The binder covered a broad face of mitochondrial 3-hydroxyisobutyryl-CoA hydrolase, where hydrophobic patches on strands, loops and helices lay among lysines and arginines. It was a 63-residue minibinder that met this surface with two helices. All structures and outcomes here come from predictions of the interface, and none was checked by experiment.

Target sequence: MALRGVMRGTLNRVPVLASRGMTSAASDEVLFEVKNRVGIITMNRPKQLNALNLNMIRQIHPKLKEWESQLDVVMIRGAGGKAFCAGGDVVSITKAGRAGDPLAGDFFRAEYRLNRLTGELAIPYVALQHGITMGGGCGMSVHGKYRVCTEKTLFAMPETAIGFLPDVGGSHFLPRLQGRLGLFLALSGYRLKGRDNLHAGISTHACDSASLDDLVAEVADGGVSRLQAILDSYTQKAEFDKGKPFSLEPHMETINRCFASDSVPEILSALEKDGSEFASKIHATLLKMSPTAMVITAEQLRRGAALSLADCLRMEVRLSDRFLEDNDFYEGVRAVLVDKDQSPVWKPATVAQVPADIVDRYFAPLPADRELQF

Starting binder: MLEEFKKIEKEFEEMLDEYFSSDFDDGDDEDEMFWELLAVLRRYLFEYEKYEEYIEELEEEEE

Co-folded model of the target and the binder:
């Protein structure tokens, strides 16, 4: 009997078995299989859109370490057909943070160690980004050598809308996208759908979703020597959005001009003055985001452009710890998820009111025993 | 509790299907629909977690 304290009384609920399909056992949340010299990871919380939790991280990380020396390729996917991974469990994280429970900081540290491992794995890491791929789902995919989108891939890094930073290595991959696309995506939370992910460089390859099982089987049979050729073949055969140009291409000159500065006030001014319908819509969108989160995000991407993945993640732990000590992450989760009023009260309320020393405070080193270790 | 979860689950699934089945042209609402989908997605995940906690509490009380 599991107790939250002393033994419970006599209350009984017979239908526990009838509701069991709504939850999964901890050992079933990630599935591992090996075919020849290819390891296959299935994130298996399909009802929760494969949202990443600490148990999943603690299973995946040691398995990747084991497979790195034993196998030739790792492939990762999400179960259920709707999501690769919709993110991390921000509700549990903020609940823990309000309570002073170290789970909040422990989650980010475990996650970022895993993100680094996926990007620095000694064998190819192939992410099948089928369905919703957001937040923590981006961190489990974009650092891999190969990333495969489908017609259902829906990418976004929408953390500023809930008063948080684009973490999970966002400081590394976002500033390395073409032009100023990464800063635009990071500040606005703008989505990339389907083959736009290939055009943007979020994905390296494409596959019609109906062919994903065949792709996995073919890679398992062909092994690492055939991996590139197999992925290229499925990309050539993929029919979704074939020949369709990048949806943002008509807007890239505006994006590059308006997001040229790393100063959020200058970005807002440029968007306001641009005159296009696109710039006006993006300006309105940014005015809804956490001012603190936007200022920190612009600075983290500026710094991250010159940092290794490991150093980006060390920086991001410092930032996530500071967001856990501040207002907007808790307010964003409250307004969007808990109370659902969609009207977060940011503190401060505007970018102009963000303290001049915010960057120094957020980016400051942590005590040595709290810095991220790999 | 179960009925509240089923309602948001249905809303999320319908909105996800609509988002991918809609034809967005000039003057389209894709941006607005995406933010609505994201909000519903997040509410769905929150309600699912609440439902799981409820089930776990019932299981603990039976033991």
């Amino acid at each position: 009997m599991a107790l939250r304290g002393v033994m419970r009384g006599t209350l009984n609920r017979v239908p526990v078995l009838a509701s069991r399909g709504m939850t999964s056992a901890a050992s079933d949340e990630v599935l591992f299989e090996v075919k020849n010299r290819v390891g296959i990871i299935t994130m298996n919380r399909p009802k929760q859109l494969n949202a990443l939790n600490l148990n999943m991280i603690r299973q995946i990380h040691p398995k990747l370490k084991e497979w790195e020396s034993q196998l030739d390729v790792v492939m990762i996917r999400g179960a259920g057909g709707k999501a690769f991974c919709a993110g991390g469990d921000v509700v549990s994280i903020t609940k823990a943070g309000r309570a002073g429970d170290p789970l909040a900081g422990d989650f980010f540290r475990a996650e970022y160690r895993l993100n680094r491992l996926t990007g620095e794995l000694a064998i190819p890491y192939v992410a099948l980004q089928h369905g919703i791929t957001m937040g923590g789902g981006c961190g489990m995919s974009v650092h891999g050598k190969y990333r495969v989108c489908t017609e259902k891939t829906l990418f976004a890094m929408p953390e500023t809308a809930i008063g948080f930073l684009p973490d999970v290595g966002g400081s590394h991959f976002l500033p390395r996208l073409q032009g100023r696309l990464g800063l635009f995506l990071a500040l606005s939370g703008y989505r990339l759908k389907g083959r736009d992910n290939l055009h943007a460089g979020i994905s390296t390859h494409a596959c019609d979703s109906a062919s994903l099982d065949d792709l996995v089987a073919e890679v398992a049979d062909g092994g690492v020597s055939r991996l590139q050729a197999i992925l290229d073949s499925y990309t050539q055969k993929a029919e979704f959005d074939k020949g369709k140009p990048f949806s943002l291409e008509p807007h890239m000159e505006t994006i590059n001009r308006c997001f040229a500065s790393d100063s959020v006030p200058e970005i807002l001014s440029a968007l306001e003055k641009d005159g296009s319908e696109f710039a006006s819509k993006i300006h309105a969108t940014l005015l809804k985001m956490s001012p603190t989160a936007m200022v920190i995000t612009a600075e983290q991407l500026r710094r991250g452009a010159a940092l290794s993945l490991a150093d980006c993640l060390r920086m991001e732990v410092r930032l996530s710890d500071r967001f856990l000590e501040d207002n907007d992450f808790y307010e964003g989760v409250r307004a969007v998820l808990v109370d659902k009023d969609q009207s977060p009260v940011w503190k401060p309320a505007t970018v102009a009111q963000v303290p001049a020393d915010i960057v120094d405070r957020y980016f400051a080193p942590l005590p040595a025993d709290r810095e991220l270790q790999f | 509790m179960l009925e509240e979860f089923k309602k948001i689950e249905k809303e999320f699934e319908e909105m996800l299907d609509e988002y991918f089945s809609s034809d967005f042209d000039d003057g389209d609402d894709e941006d607005e629909m995406f933010w609505e989908l994201l909000a519903v997605l997040r509410r769905y995940l929150f309600e699912y977690e609440k439902y799981e906690e409820y089930i776990e509490e019932l299981e603990e009380e039976e033991e």

D28L+E57D was predicted to bind more tightly than the starting design and became the current lead. Early in the binder's second helix, Asp28 had only grazed target Lys281, whereas leucine lay against Glu277, Phe278 and Lys281. The pose shifted, and the backbone of binder Gly27 gained a hydrogen bond to target Arg191. Position 57 made no lasting contact either way, so the added nonpolar packing was the likelier cause.

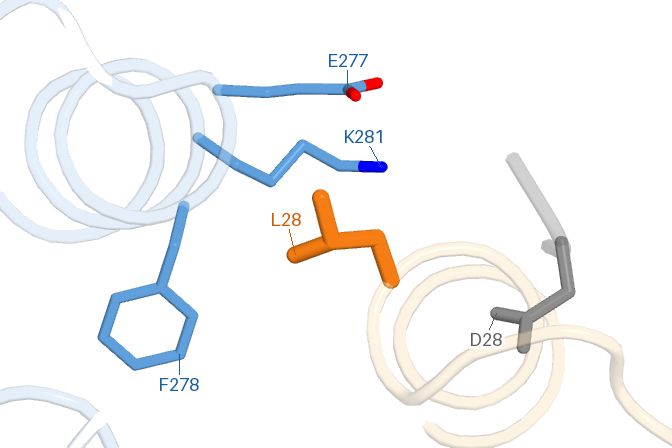
D28L beside target Glu277, Phe278 and Lys281, with the old binder overlaid on the new pose (old side chain gray, new orange, target blue). In every panel, a dashed line is a polar contact in that particular model; the text follows the consensus of the predictions, so the two can differ.

With F20I+L28I, the modelled interface deteriorated sharply. In the first helix, Ile20 kept target Lys152 but missed Lys193, which phenylalanine had reached, and Ile28 retained only Lys281. The binder moved, gaining some first-helix contacts but losing the Gly27 hydrogen bond. Both replacements were hydrophobic, which suggested that shape and reach mattered too.

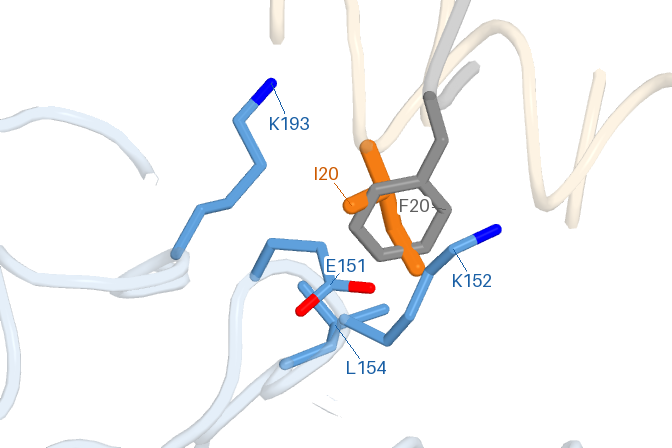
F20I with target Glu151, Lys152, Leu154 and Lys193.

F12M+F34D+L41A+R43E was predicted to bind far more weakly than the current lead, and could not be placed reliably. In the lead, binder Phe12 and Leu41 covered target Leu49 and Ile132, Phe34 rested on Met134, Leu154 and Arg191, and Arg43 touched Lys340. Burying a carboxylate and trimming a leucine were both plausible costs, though the edits could not be separated.

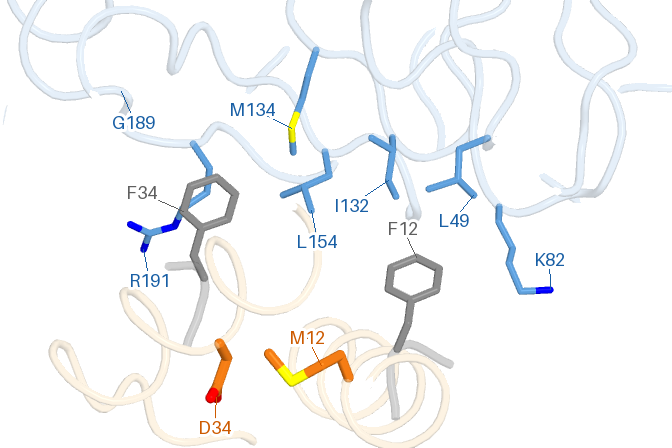
F34D and F12M overlaid on the earlier pose, near target Leu49, Ile132, Met134, Leu154 and Arg191.

The modelled interface also deteriorated with E13M+W35H+L37F+E49A. Binder Trp35 had spanned target Ala161, Gly189 and Met289, while the smaller histidine just brushed Thr285. Ala49 gave up a hydrogen bond to target Ser92, and Met13 still lay on Lys82. Phe37 added packing against target Ile132 and Leu154, apparently too little to offset the losses.

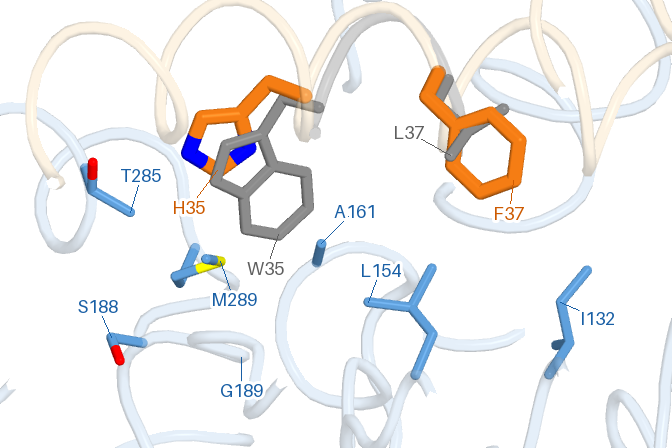
W35H and L37F among target Ile132, Leu154, Ala161, Gly189, Thr285 and Met289.

For L28R+F34I+Y44W+E52Q, predicted binding was much weaker, and no trustworthy pose emerged. Arg28 would have put a positive charge near target Lys281, and Ile34 removed the ring over Met134 and Leu154. The other edits altered binder residues that had hydrogen-bonded to the target's Lys47 backbone and to Gln48. Any of these could have contributed.

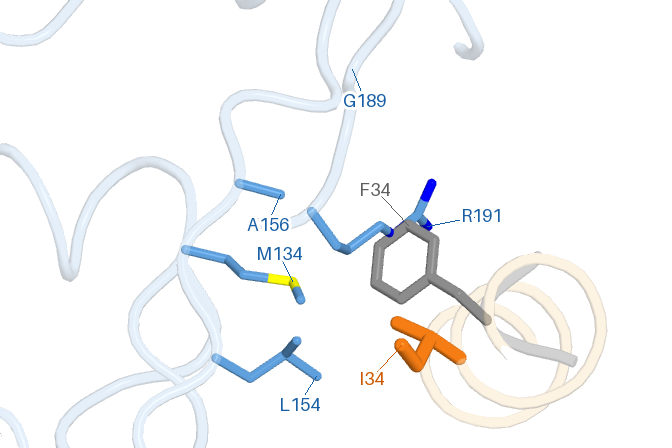
F34I with target Met134, Leu154, Ala156 and Arg191.

F34I+Y48H was likewise predicted to bind far more weakly, again without a dependable pose. Binder Tyr48 had leaned on target Lys47 and Gln48, so its replacement may have mattered. Still, the recurring loss of Phe34 suggested that the target's strands favored a broad, flat ring over a short, branched side chain.

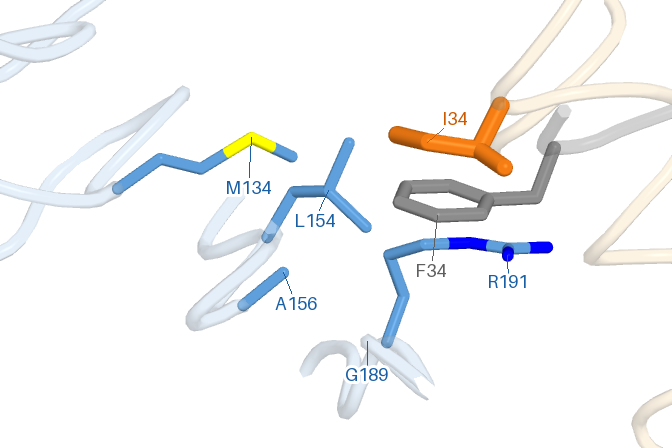
F34I facing target Met134, Leu154, Ala156, Gly189 and Arg191.

With D31Y+L41M+R42W+F46Y, the modelled interface improved, and these edits joined D28L+E57D in the current lead. Binder Tyr31 traded aspartate's salt bridge with target Arg191 for a hydrogen bond to the Ser188 backbone and packing across Tyr190, Arg191, Lys281, Ile282 and Thr285. Trp42 kept arginine's contacts with target Val336 and Leu337 and also covered Pro158 and Ile162. Met41 added target Ala86, while Tyr46 kept phenylalanine's partners. Fuller coverage of nonpolar surface probably helped, but no single edit could be credited.

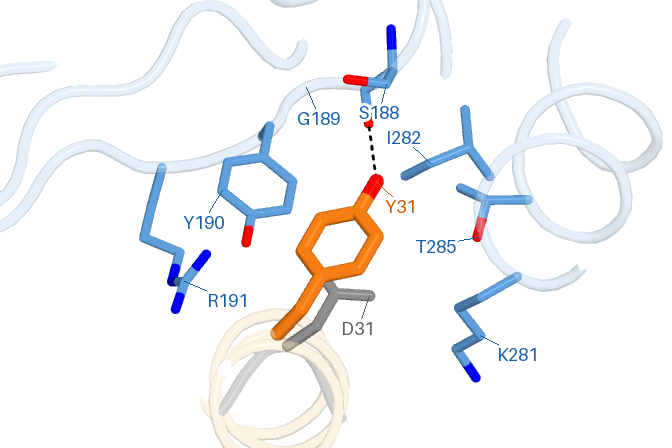
D31Y among target Ser188, Tyr190, Arg191, Lys281, Ile282 and Thr285.

E30Y+Y46W was predicted to bind more weakly than this new lead. Binder Glu30 had formed salt bridges with target Arg191 and Lys193, which tyrosine hardly reached. Trp46 kept target Val91, Leu337 and Val338 and added Lys340, so the lost charge pairing seemed the better explanation.

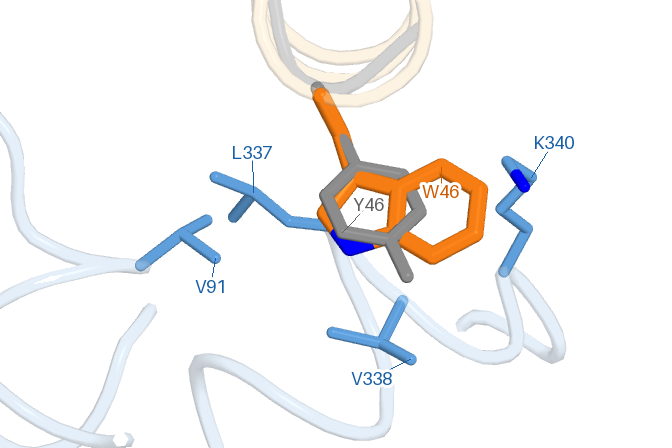
Y46W against target Val91, Leu337, Val338 and Lys340.

F20Q+E30D made the modelled interface deteriorate as well. Binder Asp30 preserved the salt bridges but no longer lay along target Arg191. Gln20 hydrogen-bonded to the target's Lys152 backbone while losing Leu154 and Lys193, and the pose shifted. Polar contacts apparently did not make up for the missing packing.

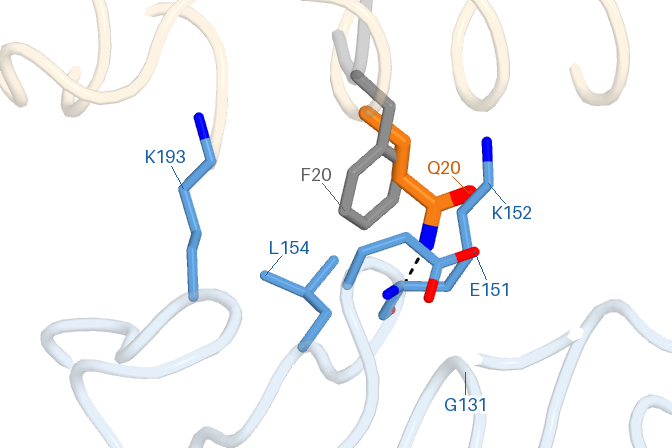
F20Q near target Lys152, Leu154 and Lys193.

Much weaker binding was predicted for E9W+Y46L+E47Y+E63Q. Binder Glu9 and Glu47 had formed salt bridges with target Lys47 and Lys340, respectively. Both went, although Trp9 found new packing. Leu46 only skimmed the hydrophobic patch that tyrosine had covered, and the terminal position 63 stayed free. The binder shifted, plausibly because it had lost charge pairing and aromatic coverage together.

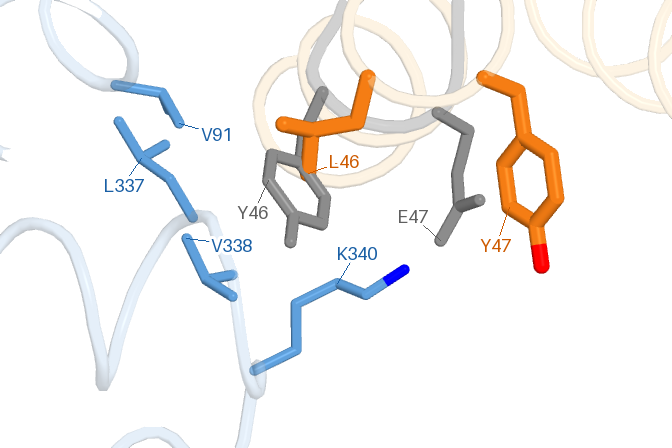
Y46L and E47Y beside target Val91, Leu337, Val338 and Lys340.

The modelled interface deteriorated with Y31K+E49D. Binder Lys31 hydrogen-bonded to target Thr285 but lost tyrosine's contacts with Ser188, Arg191 and Lys281. The shorter Asp49 dropped the bond to target Ser92 while staying near the negatively charged Asp89. The pose moved, and either edit could have been responsible.

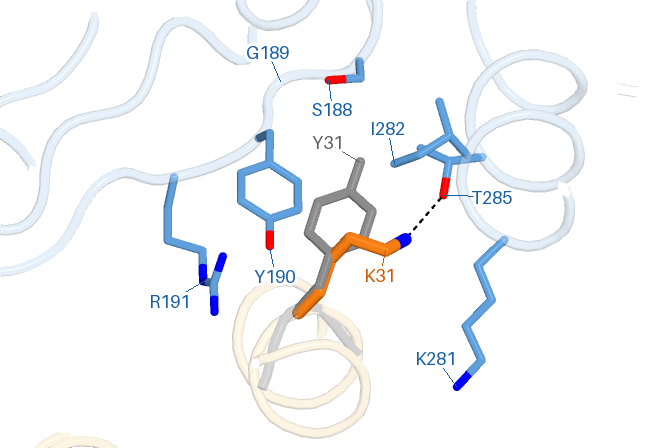
Y31K with target Ser188, Tyr190, Arg191, Lys281, Ile282 and Thr285.

L38I+E49F+E52R+E56D left predicted binding about the same, so the current lead stayed. Binder Ile38 lost target Pro158, Arg52 lost the hydrogen bond to Gln48, and Asp56 lost the salt bridge to Arg4. Phe49 exchanged the Ser92 bond and the repulsion from Asp89 for packing on target Val91. Either the changes cancelled or these contacts counted for little.

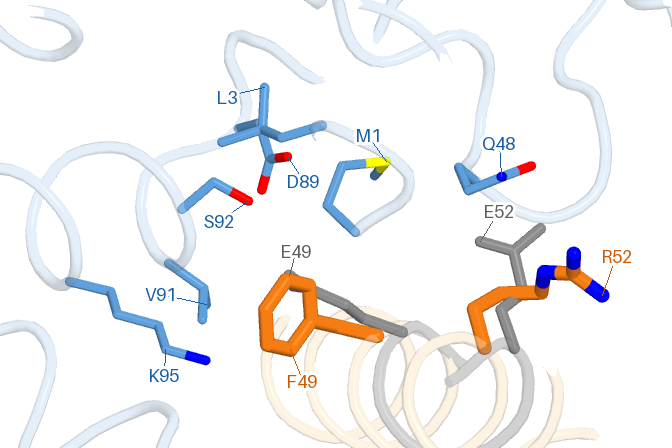
E49F and E52R near target Gln48, Asp89, Val91 and Ser92.

Y19F+S22T+E32D+E63Q also left the modelled interface essentially level and was not kept. Binder Phe19 lost the hydrogen bond to target Arg191, but its ring still covered Leu154 and Lys193, suggesting that the hydroxyl was dispensable. Asp32 retained the salt bridge to target Lys281, and the loop residues Thr22 and Gln63 made little or no contact.

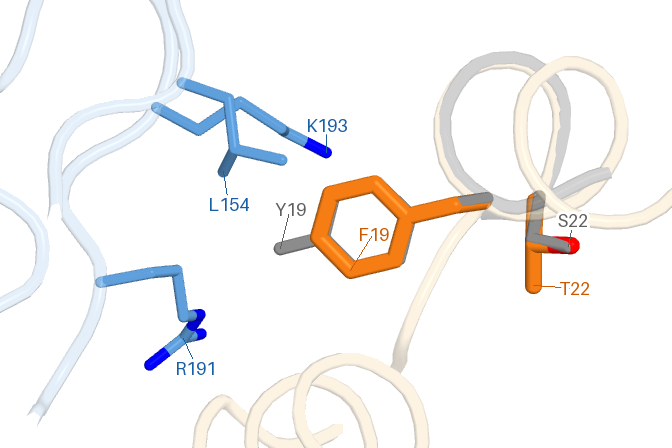
Y19F and S22T with target Leu154, Arg191 and Lys193.

Y19R+Y31F+F34L+L38M was predicted to bind far more weakly. Binder Arg19 brought a positive charge beside target Lys193, Phe31 lost the Ser188 hydrogen bond and some packing, and Leu34 fell short of Met134 and Ala156. Met38 kept leucine's partners in the shifted pose. The result again fitted a need for Phe34 without isolating it.

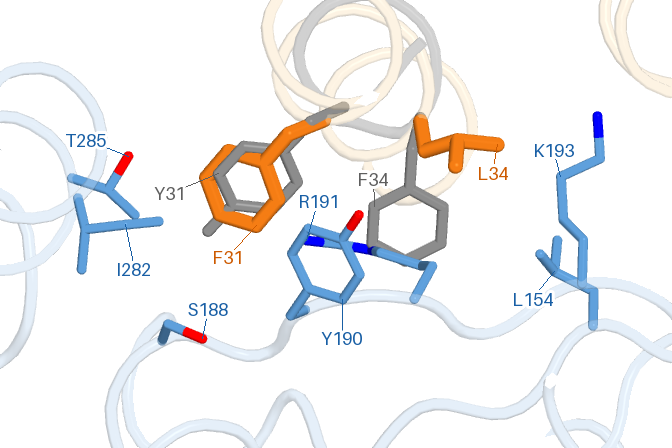
Y31F and F34L among target Leu154, Ser188, Tyr190, Arg191, Ile282 and Thr285.

With E32D+Y48R, predicted binding was roughly unchanged, and the current lead stood. Binder Asp32 again paired with target Lys281. Arg48 still lay against target Lys47 and Gln48, which perhaps explained why the like charge near Lys47 and the loss of binder Glu9's salt bridge were tolerated.

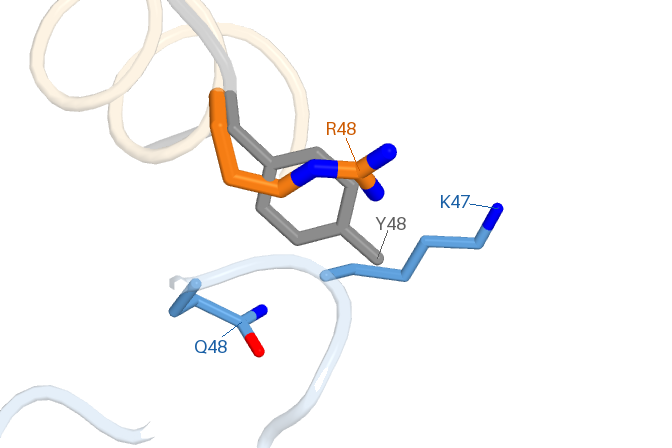
Y48R beside target Lys47 and Gln48.

The best design overall carried D28L+D31Y+L41M+R42W+F46Y+E57D. It had a confidently modelled interface and was predicted to bind more tightly than the start.

Final binder: MLEEFKKIEKEFEEMLDEYFSSDFDDGLDEYEMFWELLAVMWRYLYEYEKYEEYIEDLEEEEE

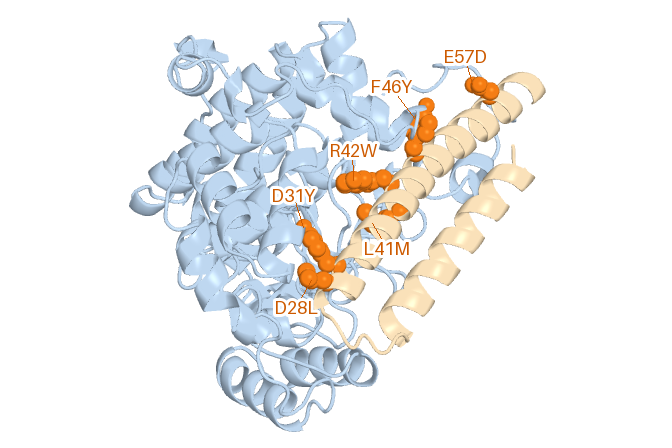
The final complex, with the target pale blue, the binder pale orange and the side chains that differ from the start as orange spheres.

For this target, the predictions favored a second helix lined with large hydrophobic and aromatic side chains. Binder Phe34, over target Met134 and Leu154, had the most consistent support, since every variant replacing it fared much worse. Around it, the preferred set was Leu28 near target Phe278, Tyr31 reaching the Ser188 backbone, Trp35 by Met289, Met41 on Leu49 and Ile132, Trp42 by Pro158 and Ile162, and a ring at 46 over Val91 and Leu337. The models also favored rings at binder positions 19 and 20, and Glu30 between target Arg191 and Lys193. Because edits always came in groups, these assignments remained inferences.

Binder positions 32, 48, 52 and 56 appeared more forgiving. The changes to avoid, by these predictions, were swapping the central rings for smaller or charged side chains, placing positive charge near target Arg191, Lys193 or Lys281, and stripping several salt bridges from the basic rim at once.